Student: The target is bL21, a protein of the large ribosomal subunit, from the Terrabacteria group. The site spans strands and loops with both nonpolar and charged side chains.

The target sequence is: MYAVVRSGTRSYRVEEGATITVDRRAGDAGETVILDQVLLFADGVRVRAGTPFVTDAIVTAQIVGHGRGPKIRVFKYKNKTRSRKTRGHRQDETTLRITKIEA

The starting binder, a nanobody, is: EVQVVESGGGLVQPGGSLRLSCAASGFPLGPIDSIVGWYRQAPGNQHERVAIIKGDGSTYYPDSVKGRFTISRDNAKNTGYLQMNSLKSEDTAVYYCATGKKAYTEWSPKYWGQGTQVTVSS

Predicted structure:
Amino acid sequence: MYAVVRSGTRSYRVEEGATITVDRRAGDAGETVILDQVLLFADGVRVRAGTPFVTDAIVTAQIVGHGRGPKIRVFKYKNKTRSRKTRGHRQDETTLRITKIEA
Amino acid sequence: EVQVVESGGGLVQPGGSLRLSCAASGFPLGPIDSIVGWYRQAPGNQHERVAIIKGDGSTYYPDSVKGRFTISRDNAKNTGYLQMNSLKSEDTAVYYCATGKKAYTEWSPKYWGQGTQVTVSS
Repeated sequence: MYAVVRSGTRSYRVEEGATITVDRRAGDAGETVILDQVLLFADGVRVRAGTPFVTDAIVTAQIVGHGRGPKIRVFKYKNKTRSRKTRGHRQDETTLRITKIEA
Repeated sequence: EVQVVESGGGLVQPGGSLRLSCAASGFPLGPIDSIVGWYRQAPGNQHERVAIIKGDGSTYYPDSVKGRFTISRDNAKNTGYLQMNSLKSEDTAVYYCATGKKAYTEWSPKYWGQGTQVTVSS
């Protein structure tokens, strides 16, 4: 059994017990988050696709914690040959544990 | 200050009915981006979601209660309800009301009451 859910601008294939990392959301560790933008639900027998959402499907998650993602390089060129700047950037992230998928 | 207070629990025989109420203050239940949920917890278990009503009026029930439980709300009274019919012994639990808003693409039930006991026993 799995679902495809949208969180922010990205979609995630999830199963119960899985963890996913999304852009940072408000809330403390242990708080419940409901993902109701379910694009697809599969129960092992049938696959239900939404138009755009499977309206009676809900995915429940629990916030595990917050953190920052891998450091990435951002280059700026002022002129092609004269200068470049390297700076670190880390995306603020939230880790969610999928606790229940229901349809 | 936000408060959520459940009421209407009690002892009932199998096959009986109860209506739970969820009175909210300091947080409006009527806006399109508001969600009301009922959850239950039996001793030793995790919270189980038993009903959701979203701001657009759409509802969700797990198979274990579908056809027996009906969630509703009265926006004028800022109160949610759970009508429970055909109660079974496995419905025995503390029932919690939770409410919150849509946070971007997710719903976050943030405000929880202290619970009301429902006991289904002969």

How are its variants judged?

Tutor: Structures and outcomes alike are computed, with nothing measured in a lab. Each trial makes substitutions in the working design, the best binder so far, and is compared with it. Numbering runs sequentially along each chain, without an antibody scheme.

Student: Would P109->L count as an affinity-maturing substitution?

Tutor: Yes, predicted affinity rises greatly, and this becomes the working design. The starting binder cannot be placed reliably, whereas L109, in CDR3, makes a backbone-to-backbone hydrogen bond with target T32 and rests against T32 and I34, both on a strand. Proline lacks an amide hydrogen and constrains the backbone, so it probably obstructs this pairing.

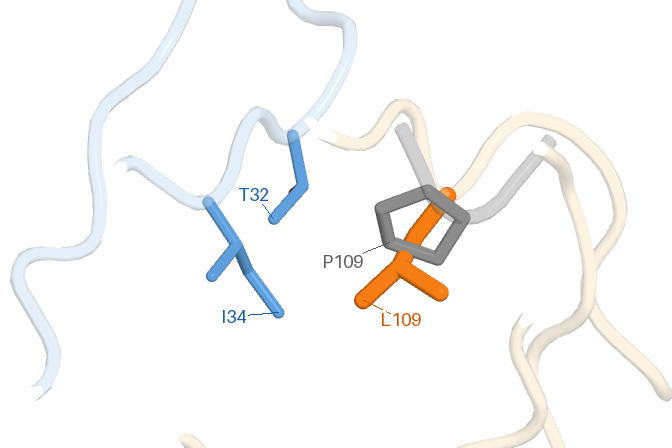
P109->L is shown with the old side chain in gray, the new one in orange, and target T32 and I34 in blue. These views use one predicted model apiece and draw its polar contacts as dashes; the text goes by what most predictions agree on, which may be fewer bonds.

Student: Do K54->R, W107->H and S108->N together leave affinity intact?

Tutor: No, predicted affinity drops sharply. In the working design, K54 in CDR2 forms a salt bridge with target D36, while in CDR3, W107 hydrogen-bonds to target I34 and D36, and S108 to target E31. The variant has no dependable placement, and this trial cannot apportion the blame.

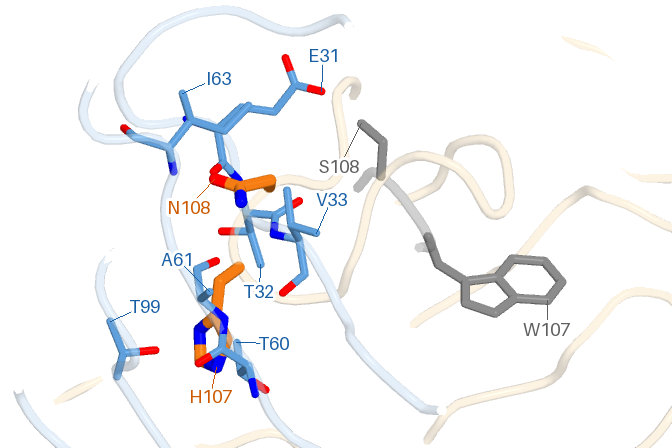
W107->H and S108->N are overlaid on the working design's pose, near target E31, T32, V33 and I63.

Student: Does binding get worse or better with Y104->F?

Tutor: Neither, by the prediction. Binder Y104, in CDR3, lies against target G8 and R25. Phenylalanine keeps only the G8 contact, suggesting that the hydroxyl contributes little.

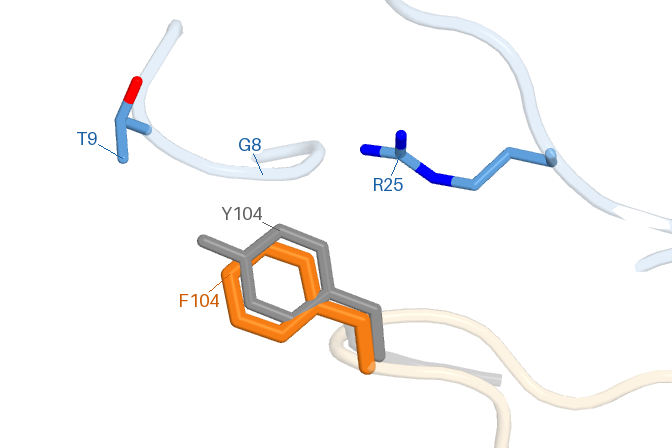
Y104->F is shown beside target G8, T9 and R25.

Student: Would K110->D compromise the binder's hold?

Tutor: Yes, the modelled hold weakens. Binder K110, in CDR3, leans on target E31. Aspartate puts a negative charge beside that glutamate, and binder S108 loses its hydrogen bond to it. Repulsion is the likely cause.

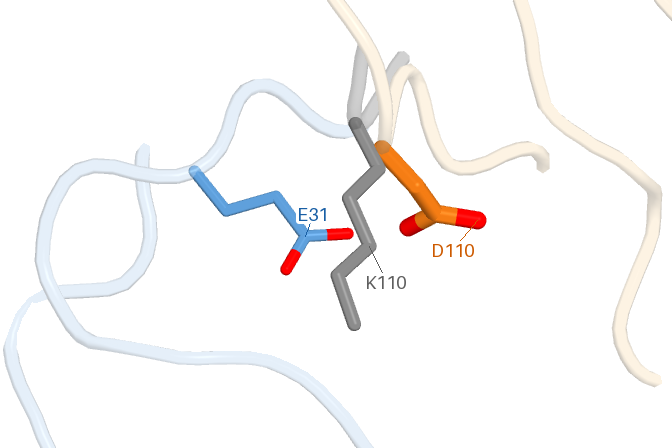
K110->D is shown next to target E31.

Student: Is W107->H alone likely to make the binder stickier?

Tutor: No, it is predicted to be far less sticky. Histidine keeps the backbone pairing with target I34 but loses the hydrogen bond to D36, and binder T105 parts from target Q37. The smaller, more polar ring may fill this spot poorly.

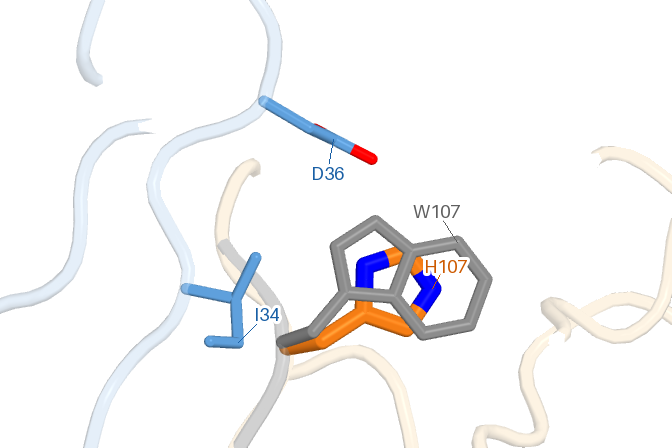
W107->H is shown with target I34 and D36.

Student: Would A103->W mature affinity?

Tutor: No, computed affinity stays flat. Binder A103, in CDR3, only grazes target R25, while tryptophan settles against R25 and A26. The extra contact with this loop brings no evident benefit, so alanine stays.

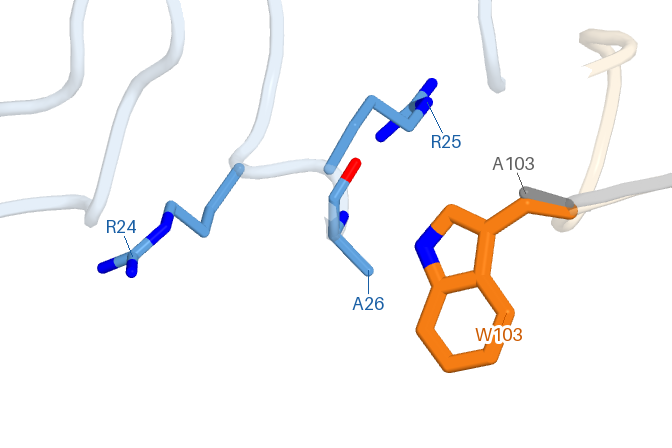
A103->W is shown near target R24, R25 and A26.

Student: Does affinity survive Y60->R, T105->L and W107->H together?

Tutor: No, predicted affinity falls steeply. In CDR2, R60 keeps tyrosine's contact with target I58 and adds a hydrogen bond to the T55 backbone. In CDR3, L105 still touches target G8 but loses threonine's hydrogen bond there and its contact with Q37. Binder H107 again lacks the bond to target D36. Target I34 gains packing from binder E106 and H107 but loses binder I52. W107->H is very damaging alone, so it could suffice to explain this.

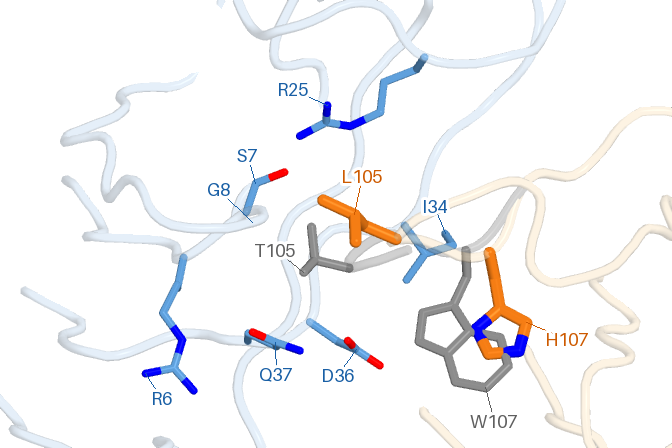
T105->L and W107->H are shown among target G8, I34, D36 and Q37.

Student: Is binding better or worse with L109->G?

Tutor: Much worse, the prediction says. Leucine pairs with target T32 and covers T32 and I34, but with glycine no trustworthy arrangement emerges. Removing proline is evidently not enough: this position probably needs a side chain that packs and steadies the backbone.

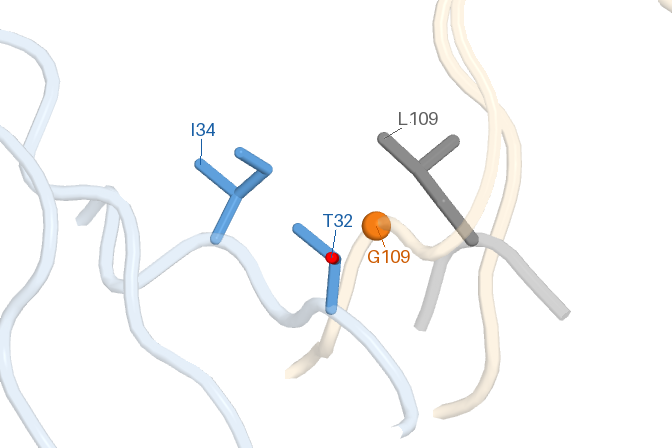
L109->G is shown with target T32 and I34.

Student: Would K102->H, W107->Y and K110->H loosen the hold?

Tutor: Yes, the expected hold is far weaker. In CDR3, H102 loses lysine's faint contact with target Q37. Binder Y107 keeps the backbone pairing with target I34 and lies against I34 and D36, without tryptophan's bond to D36. Binder H110 stays on target E31 and adds a hydrogen bond. These contacts do not readily explain so large a loss, and no substitution is isolated.

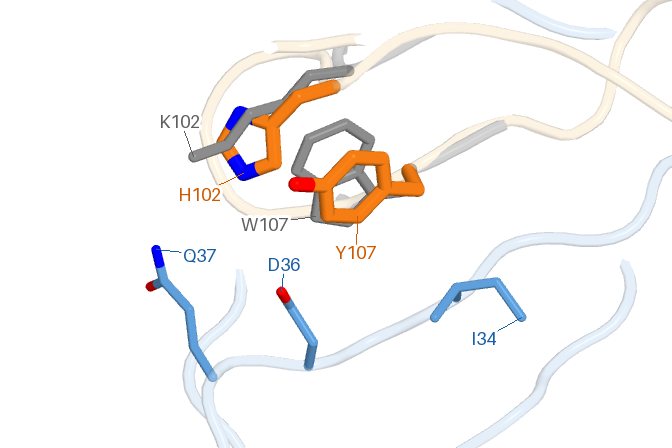
W107->Y and K102->H are shown near target I34, D36 and Q37.

Student: Might Y104->D make the binder stickier?

Tutor: No, predicted binding is about unchanged. Aspartate trades the ring's packing against target G8 and R25 for a salt bridge with R25. The exchange may be even, or the position may matter little. The working design keeps tyrosine.

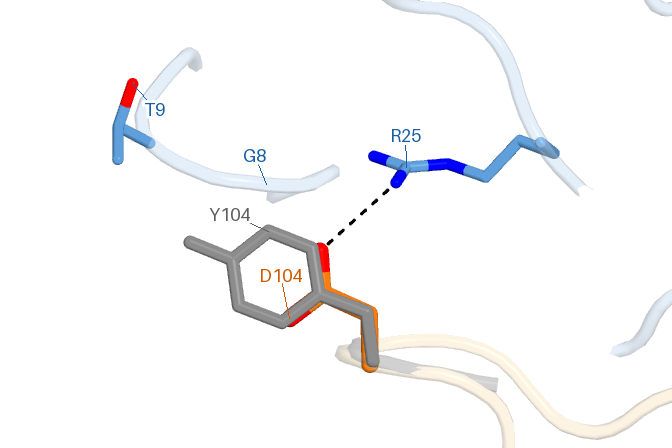
Y104->D is shown beside target G8, T9 and R25.

Student: Would W107->K be considered affinity-maturing?

Tutor: No, it severely erodes predicted affinity. Tryptophan bonds to target I34 and D36, whereas the lysine variant finds no convincing position. A positive charge might seem suited to target D36, but a flexible chain apparently cannot replace the broad ring.

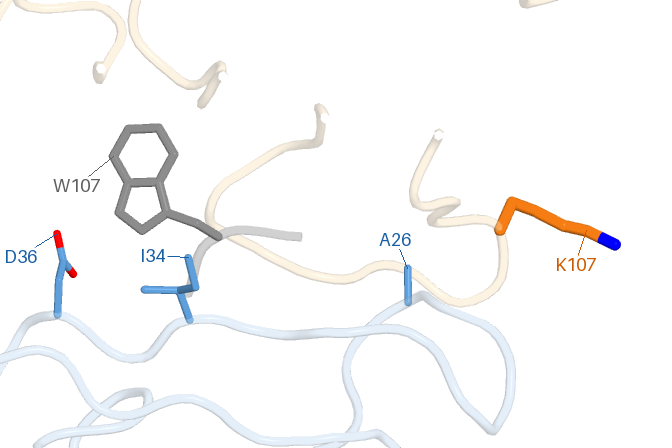
W107->K is overlaid on the working design's pose, with target A26, I34 and D36.

Student: Do Y60->R, A103->S and Y104->L leave affinity intact?

Tutor: Yes, modelled affinity is about the same, and none is carried forward. Binder R60 stays on target I58 and adds hydrogen bonds to the backbone of T55, D56 and A57. Binder S103 skims target R25 and A26, and L104 keeps target R25 but loses G8. Binder K54 stops packing against target D36. More hydrogen bonds need not mean a better design.

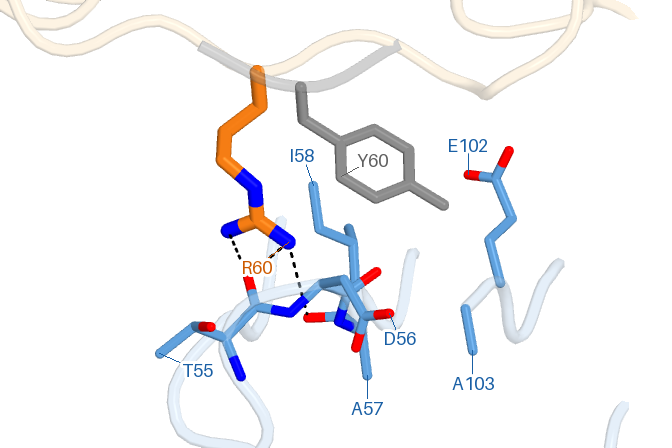
Y60->R is shown with target T55, D56, A57 and I58.

Student: Which way does binding move with L109->V?

Tutor: Neither way, as predicted, so leucine stays. Valine preserves the backbone bond to target T32 and the packing against T32 and I34. Unlike glycine or proline, a smaller branched hydrophobic residue seems sufficient.

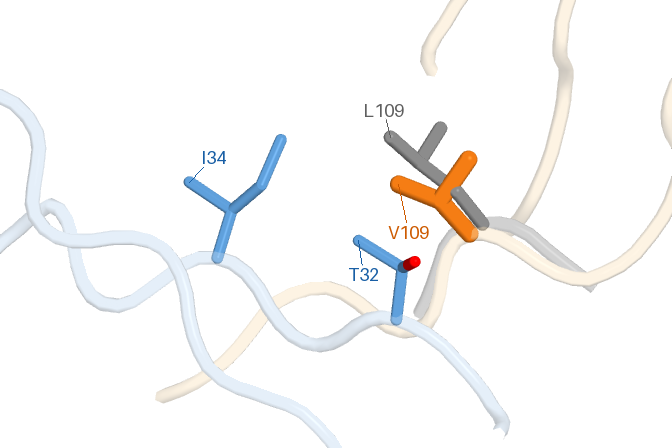
L109->V is shown against target T32 and I34.

Student: Would W107->F compromise the hold?

Tutor: Unlikely; the computed hold stays level, and tryptophan is retained. Phenylalanine keeps the backbone pairing with target I34 and touches D36 without a hydrogen bond. Binder I35 gains contact with target I34, while binder K54 loses its packing against target D36. Tryptophan's side-chain bond thus looks dispensable. Given histidine and lysine, what probably matters is a large, mostly nonpolar ring.

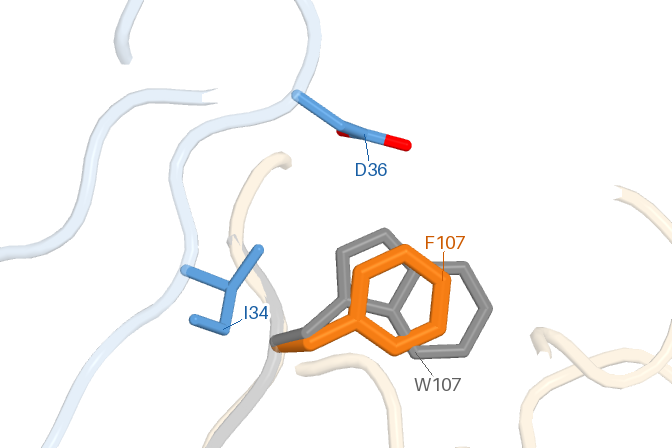
W107->F is shown with target I34 and D36.

Student: Are E106->Q, W107->K and L109->V likely to make it stickier?

Tutor: No, it is expected to be much less sticky. Binder E106, in CDR3, normally forms a salt bridge with target R25, hydrogen-bonds to S7 and touches V33 and L35. The variant cannot be positioned with confidence. Glutamine removes that charge, but W107->K alone causes a similar collapse and L109->V alone is tolerated, so glutamine's effect is unknown.

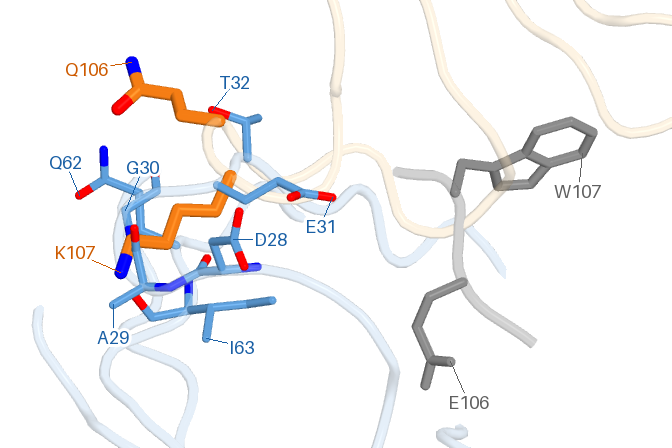
E106->Q and W107->K are overlaid on the working design's pose, near target D28, E31, T32 and I63.

Student: Would Y60->N, Y104->D and E106->D mature affinity?

Tutor: Yes, predicted affinity improves, and all three enter the working design. Binder N60 keeps the contact with target I58, while D104 leaves target R25 and only brushes G8. The shorter D106 retains the salt bridge to target R25 and the packing against V33 and L35, but loses the bond to S7. Binder S108 gains a hydrogen bond to target R25, and binder K54 loses packing against target D36. The loop may fit better around that arginine, though no single substitution can take the credit.

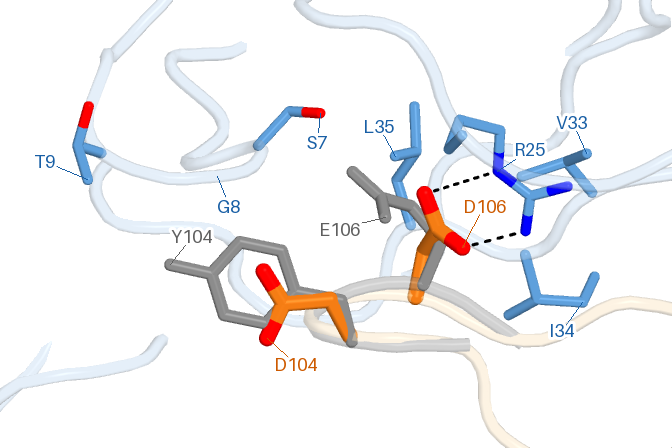
E106->D and Y104->D are shown among target S7, G8, R25, V33 and L35.

Student: Is affinity preserved with T105->Q, D106->Y and K110->H?

Tutor: No, predicted affinity drops. Binder Q105 exchanges the hydrogen bond to target G8's backbone for one to Q37. Binder Y106 lies against target R25, V33, L35 and L96 and bonds to the A26 backbone, but the salt bridge disappears, as does binder S108's bond to target R25. Binder H110 adds hydrogen bonding to target E31. Losing the charge pair may outweigh these gains, although the effects cannot be separated.

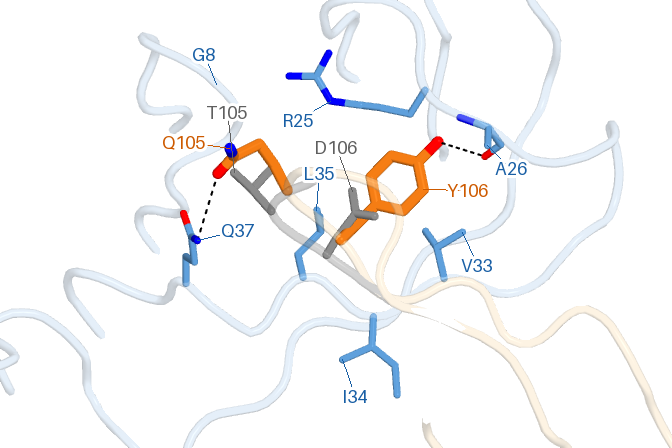
D106->Y and T105->Q are shown among target G8, R25, A26, V33, L35 and Q37.

Student: Does binding get worse or better with S108->Y?

Tutor: Better, by the prediction, and tyrosine joins the working design. Serine's hydrogen bonds to target R25 and E31 give way to a ring lying against R25, G27, V33 and I63. Covering this partly nonpolar patch probably repays the lost bonds. Elsewhere, binder I52 reaches target I58, binder N60 bonds to target D56's backbone, and binder D106 bonds to target S7.

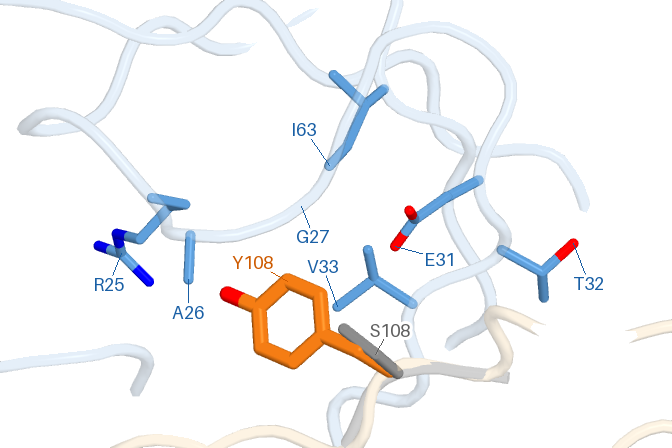
S108->Y is shown with target R25, G27, E31, V33 and I63.

Student: Which design is best overall?

Tutor: The one carrying Y60->N, Y104->D, E106->D, S108->Y and P109->L. Its interface is confidently modelled, and it is predicted to bind far better than the start.

Its sequence is: EVQVVESGGGLVQPGGSLRLSCAASGFPLGPIDSIVGWYRQAPGNQHERVAIIKGDGSTNYPDSVKGRFTISRDNAKNTGYLQMNSLKSEDTAVYYCATGKKADTDWYLKYWGQGTQVTVSS

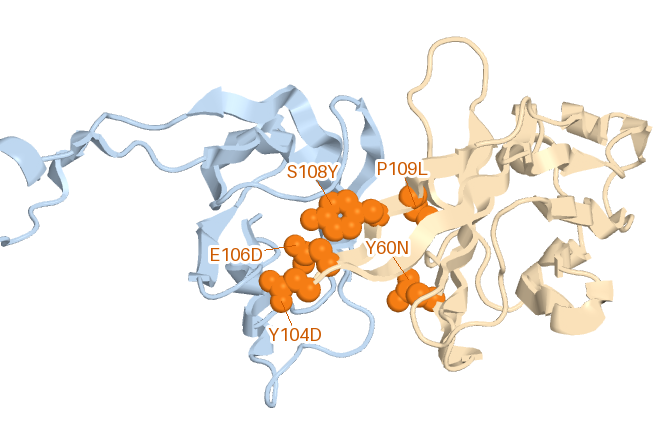
The whole final complex shows the target in pale blue and the binder in pale orange, with side chains that differ from the start as orange spheres.

Student: What does this target want from a binder?

Tutor: The predictions favor a CDR3 that pairs with a target strand, through backbone bonds from binder 107 to target I34 and from binder 109 to target T32. Position 107 suits tryptophan or phenylalanine, and 109 suits leucine or valine. Between them, tyrosine at 108 covers target V33 and I63. The best design also has an acid at 106 facing target R25, threonine at 105 bonding to target G8, and lysine at 110 beside target D28 and E31.

Outside CDR3, binder K54 forms a salt bridge with target D36, framework R49 forms another with target E102, and binder I52 and N60 rest against target I58, though none is tested alone. Binder positions 103 and 104 tolerate varied side chains.

The predictions argue against proline or glycine at 109, histidine or lysine at 107, and aspartate at 110. They favor preserving the strand pairing and its nonpolar packing, with complementary charges around it, over simply adding contacts.